Designing a minibinder against a Clostridium LytTR domain

The surface this binder covers, on a LytTR family DNA-binding domain-containing protein from Clostridium, is a largely hydrophobic stretch of strands and helix, bordered by a serine-bearing loop and a few charged side chains. The binder is an 89-residue minibinder with three helices. All structures and binding outcomes here are computational predictions, not measurements.

Target sequence: MINCKVIDDNIVKIIEKLRVDENIITGVKNSKVHIIKPENVLYFESVDKRTFIYNKEEVYESNLRLYEIEDKFSAYHFFRASKSTIINISKISVINTVIGGRV

Starting binder sequence: SIEEEKEFFKNIAQFMIFLISQLFQELDKKNPDVEFLEYALRLLKEAYKEAEKFLKEMGAYKALENLRELMDALIPRFERRIEAAKARQ

Binder helix 1 runs from target I99 across I92 and I87 to S82 and S84. Helix 2 meets target I95 and V98, while helix 3 passes target K91, Y43 and E45. Every mutation is made in the binder, on the current lead, which at first is the starting design.

Will I20→L/D28→N let the binder engage the target more strongly? No, less strongly, by prediction. In helix 1, leucine at 20 still rests on target I87, and asparagine at 28 still hydrogen-bonds to target S82 and S84, so the contacts do not explain the loss. A neutral amide may hold the serines less firmly than a carboxylate, or leucine may fit less well.

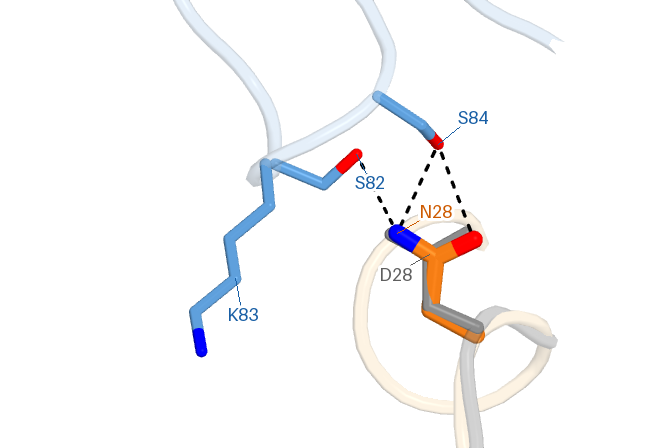
D28→N beside target S82, K83 and S84, with the old side chain gray, the new one orange and target residues blue. Only one of the repeated predictions is pictured each time, with dashes for its possible hydrogen bonds; the text goes by what most predictions agree on, which may be fewer bonds.

Following L70→Y, how does the binder compare with the current lead? It is predicted to bind far worse. The helix 3 leucine sits among target L42, K91 and I92. Tyrosine adds hydrogen bonds to the backbone of target L42 and N88, but the binder shifts, losing contacts that include its S21 hydrogen bond and R77 salt bridge. The ring is probably too large for this site.

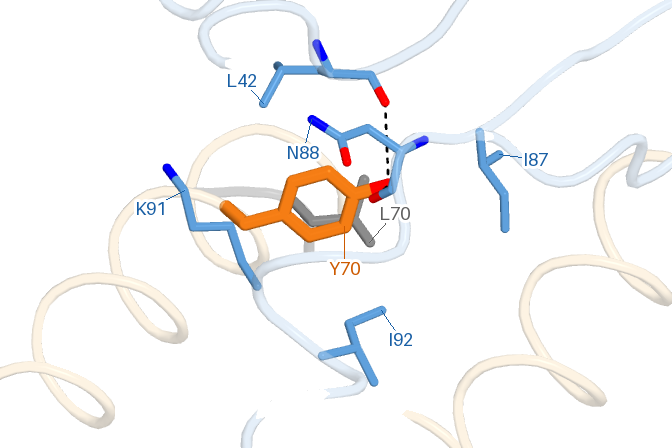
L70→Y among target L42, I87, N88, K91 and I92.

Should the K10→R variant be considered a downgrade? No, it is computed to be essentially a lateral move. The helix 1 lysine only grazes target N96, while arginine leans on target I99 and keeps the positive charge. The added contact seems to count for little, and the mutation is not kept.

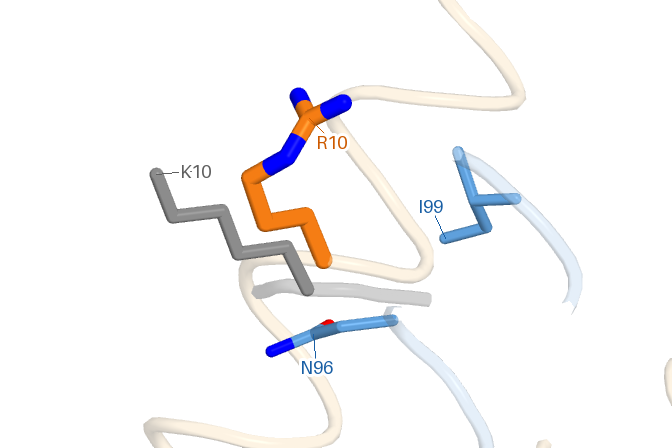
K10→R near target N96 and I99.

Is there any binding benefit from D28→Y/R77→Y? None, the pair is a large predicted liability. Binder D28 hydrogen-bonds to target S82 and S84, and binder R77, in helix 3, lies against target Y43 and forms a salt bridge with E45. The variant cannot be placed reliably, so its contacts are unknown. Replacing two charged partners with bulky neutral rings is a plausible cause.

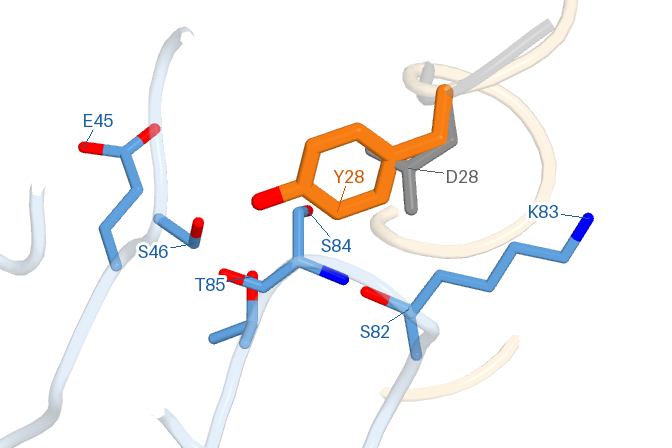
D28→Y, with the variant laid onto the earlier design's pose, near target E45, S82, K83, S84 and T85.

Where does F24→N/L74→M belong: stronger binder, weaker binder or no change? It is modelled as a much weaker binder. The helix 1 phenylalanine covers target T85 and I87, whereas asparagine hydrogen-bonds to T85 and lets go of I87. In helix 3, methionine keeps the leucine's contact with target Y43 and adds I87, but binder M58, A63 and R77 all lose packing. The missing ring may be the greater cost, though neither mutation is tested alone.

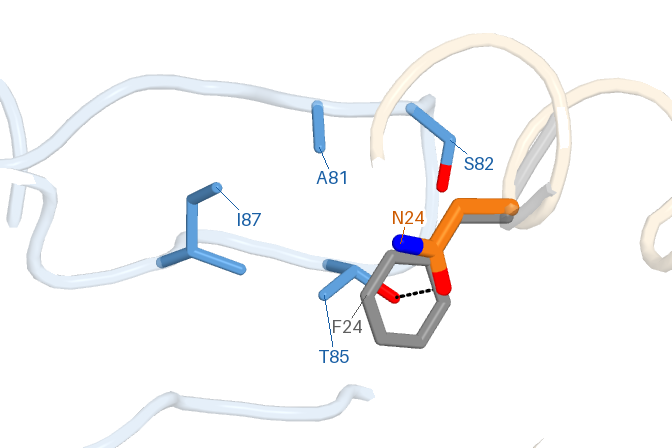
F24→N beside target A81, S82, T85 and I87.

Will M58→V give the binder a stronger hold on the target? No, the predicted hold is about the same. The helix 2 methionine touches target V98 and R102, and the shorter valine touches target G100 instead. This edge of the interface appears tolerant, and the starting design remains the current lead.

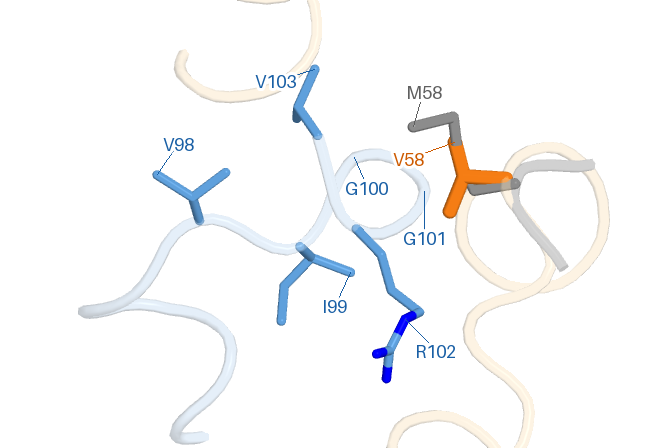
M58→V beside the target stretch from V98 to V103.

After M58→D/L67→G, how does binding compare with that of the current lead? It is expected to be far worse. The mutations remove the methionine that meets target V98 and R102 and the helix 3 leucine that meets target I92, and no trustworthy arrangement of the complex emerges. Glycine could leave a cavity and loosen the helix, while aspartate could put a charge against hydrophobic surface.

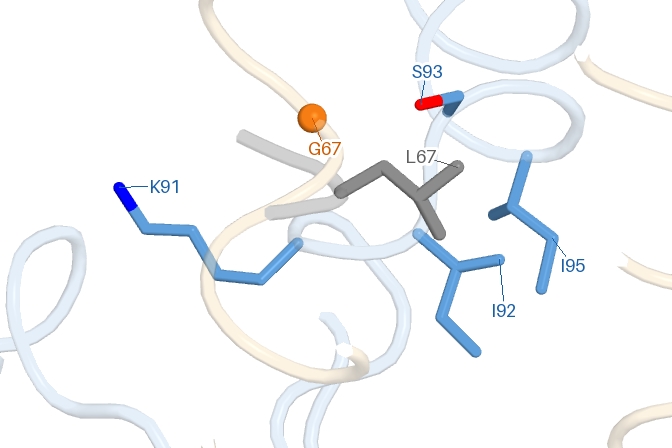
L67→G near target K91, I92, S93 and I95.

Does A13→V count as a downgrade? Yes, a large predicted downgrade. This helix 1 alanine only brushes target I92 and N96, yet with valine the binder's position becomes uncertain. There may be little room for a side chain that branches so near the backbone, and valine also suits a helix less well than alanine.

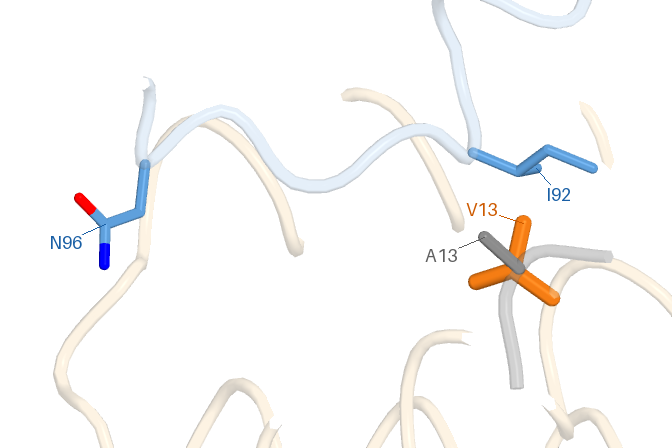
A13→V near target I92 and N96.

Does binding benefit from A13→Q/L55→Y? No, the pair is a predicted liability. Glutamine goes beyond the alanine's light touch, lying against target I92 and V94 and hydrogen-bonding to the I92 backbone. In helix 2, tyrosine trades the leucine's packing on target I95 and V98 for contact with V94 and hydrogen bonds to the S93 and V94 backbone. Binder D28 gains target K83, but binder K6, M58 and A60 lose target I99 or V98. The new polar bonds apparently fail to repay the lost hydrophobic cover.

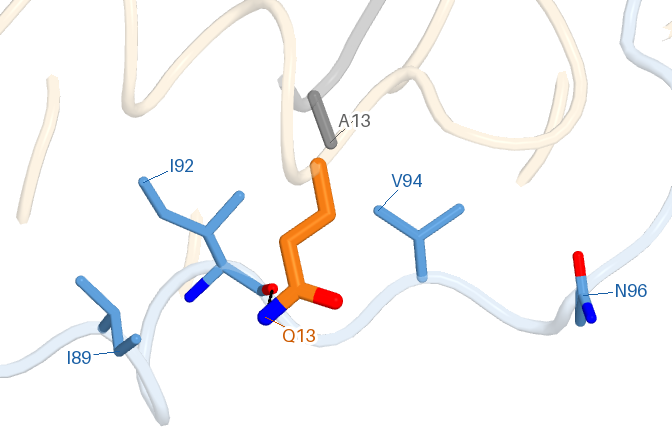
A13→Q among target I89, I92, V94 and N96.

Does R81→K make a stronger binder, a weaker one or no change? The prediction is no change. Lysine forms the same salt bridge from helix 3 to target E45 that arginine does, which suggests that either positive side chain serves. The current lead keeps its arginine.

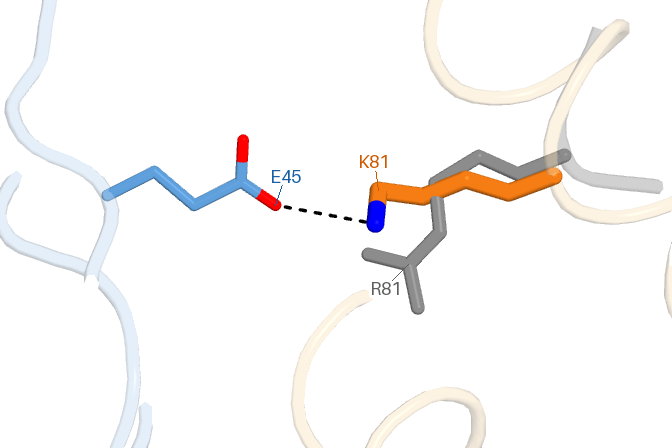
R81→K beside target E45.

Will F9→D/A51→V help the binder engage the target more strongly? No, about as strongly, as modelled. Binder F9 in helix 1 skims target I95 and N96, and aspartate instead touches target V94, which binder A63 releases. Binder A51 in helix 2 scarcely reaches target I95, and valine makes no lasting contact. Neither position seems to carry much load here, and neither mutation is kept.

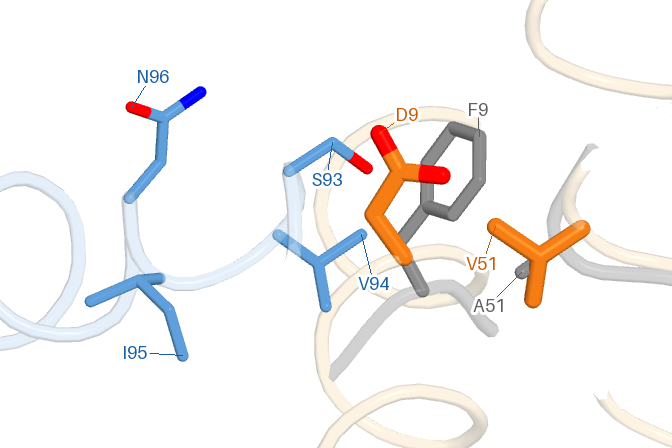
F9→D/A51→V near target S93, V94, I95 and N96.

Following F15→Y, how does the binder measure up to the current lead? It is predicted to bind better, and this variant becomes the current lead. Neither ring at this helix 1 position makes steady contact with the target, so the contacts do not explain the gain. The added hydroxyl might act indirectly, through the binder's own packing or its exposure to water.

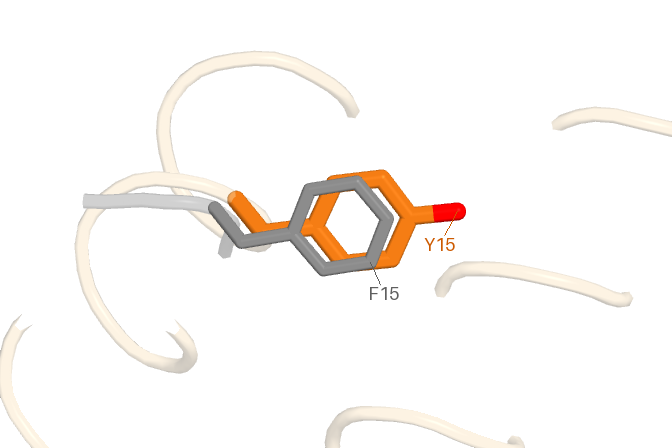
F15→Y, with no target residue close enough to be drawn.

Is the F9→Y/I17→F variant a downgrade? Yes, a steep one in computed binding. Position 9 moves from target I95, which it touches in the current lead, to I99. Further along helix 1, phenylalanine at 17 keeps target F79 and I89 but exchanges I92 for I87. Binder F24 and F54 gain packing, yet binder S21 loses both its packing and its hydrogen bond with target A81. The bulkier residue at 17 may lift that part of the helix away.

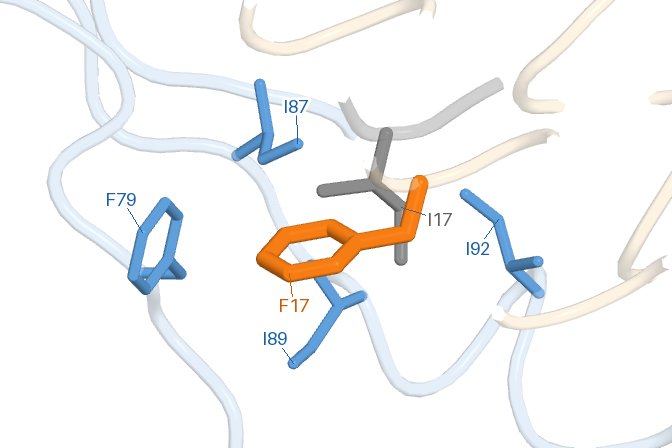
I17→F among target F79, I87, I89 and I92.

Is any binding gained from N66→R/R77→Y? None, the pair is predicted to be a serious liability. In helix 3, position 66 leaves target K91 for V94. Tyrosine at 77 replaces the salt bridge to target E45 with a hydrogen bond, and binder R81 loses its bridge too. Binder F24, A51 and F54 pick up contacts, but leaving target E45 without a charged partner may outweigh them.

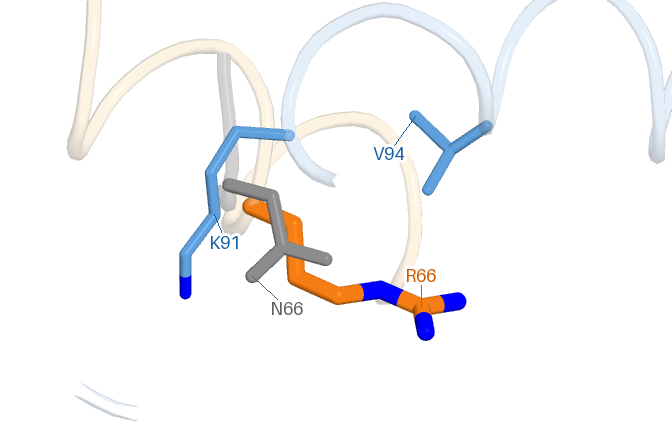
N66→R beside target K91 and V94.

Which bin fits F9→Y/R77→K: stronger binder, weaker binder or no change? It is a stronger binder by prediction, and both mutations join F15→Y in the current lead. Position 9 again moves from target I95 to I99. Lysine at 77 keeps the salt bridge to target E45 and adds packing on Y43, although the bridge from binder R81 disappears. The credit cannot be divided, but tyrosine is evidently acceptable at 9, which points to I17→F as the likelier problem in the earlier pair.

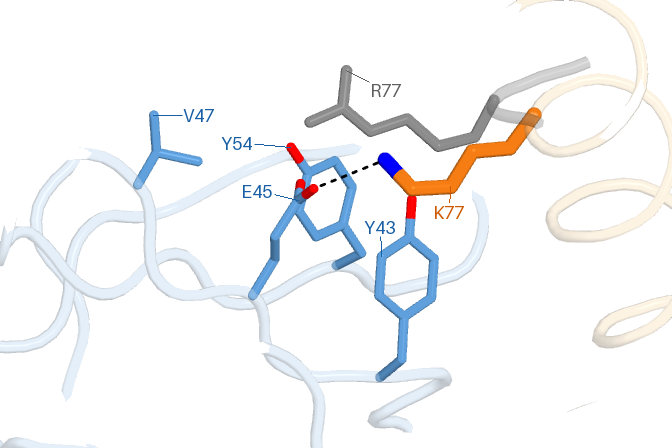
R77→K among target Y43, E45, V47 and Y54.

Will A13→L/L67→A let the binder grip the target more strongly? No, its modelled grip is much weaker. Position 13 leaves target I95 for I92 and S93, while position 67 gives up packing on target I92 and makes only a backbone hydrogen bond with K91. The binder shifts, its Y9 gaining target V94 and its D28 losing the bond to the target S84 backbone. Added bulk on one helix and a gap on another probably change how it sits.

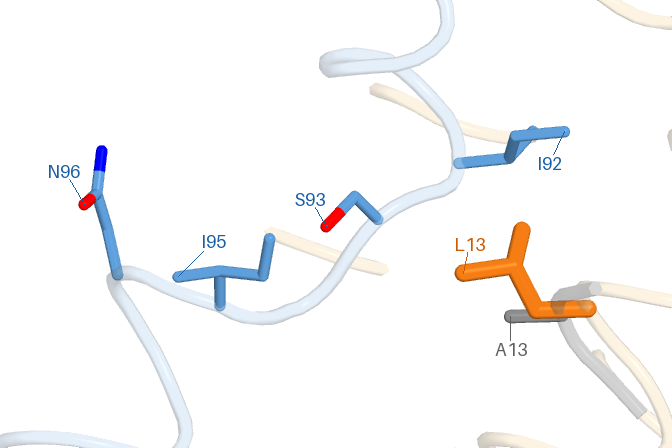
A13→L near target I92, S93, I95 and N96.

With I12→S/F54→R, how does the binder compare with the current lead? It is expected to bind comparably, and the pair is not kept. Binder I12 in helix 1 hardly meets target I95, whereas F54 in helix 2 rests on target I95, V98 and I99. Neither replacement holds a steady contact. Binder Y9 gains target V94, and binder D28 loses its bond to the target S84 backbone. Despite its broad contact, the phenylalanine appears dispensable.

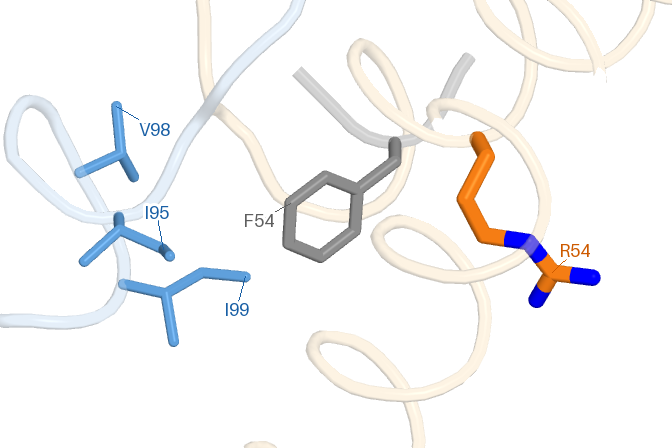
F54→R near target I95, V98 and I99.

Should I17→W/N66→W be regarded as a downgrade? Yes, predicted binding falls sharply. Tryptophan at 17 keeps target F79 and I89 but loses I92, and tryptophan at 66 touches target K91 without the asparagine's hydrogen bond. Binder S21 again parts from target A81. Seeing that loss with both aromatic replacements at 17 suggests crowding, although neither is tested alone.

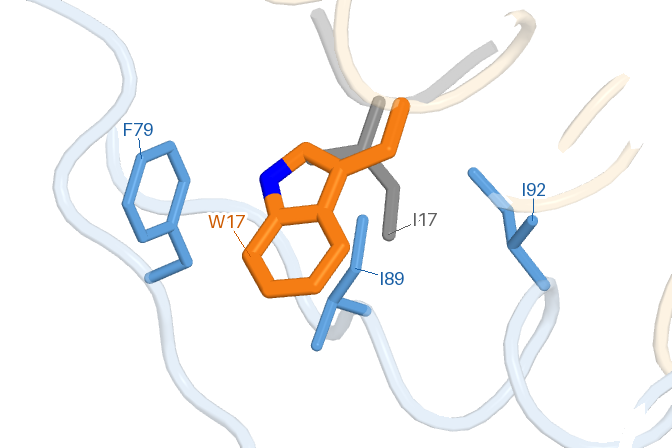
I17→W among target F79, I89 and I92.

The best design overall carries F9→Y/F15→Y/R77→K. It is predicted to bind far better than the starting design, and its interface is modelled with confidence.

Final binder sequence: SIEEEKEFYKNIAQYMIFLISQLFQELDKKNPDVEFLEYALRLLKEAYKEAEKFLKEMGAYKALENLRELMDALIPKFERRIEAAKARQ

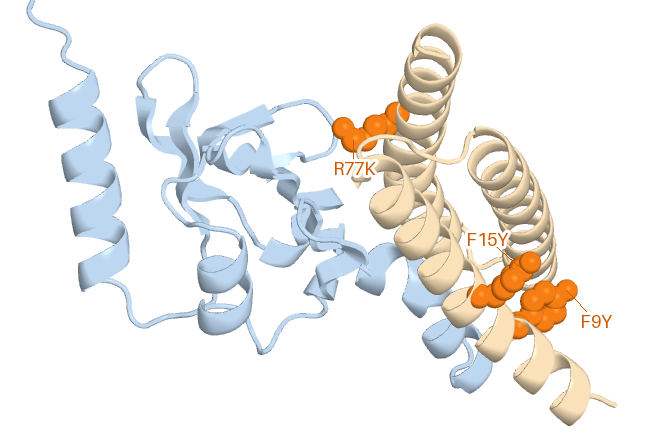
The whole final complex, with the target pale blue, the binder pale orange and the side chains that differ from the start as orange spheres.

The predictions favor a hydrophobic center of closely matched size. Medium aliphatic side chains at binder 17, 20, 67 and 70 cover the patch around target I87, I89 and I92, with phenylalanine at binder 24 over target T85 and I87, leucine at 55 on target I95 and V98, and a small alanine at 13. Many of these preferences come from paired mutations and remain inferences.

Around that center, the favored design keeps binder S21 and Q25 bonded to the backbone of target A81, an aspartate at 28 facing target S82 and S84, and a positive residue at 77 facing target E45. Lysine there does best, together with tyrosine at 9, and tyrosine at 15 helps without steady target contact. Binder positions 10, 12, 51, 54, 58 and 81 each accept a substitution with little predicted effect.

The predictions disfavor aromatic rings at binder 17 and 70, larger residues at 13, stripping hydrophobic bulk from 24 or 67, and neutralizing 28 or 77. They also warn against accepting a new hydrogen bond at the price of the packing that seats the binder.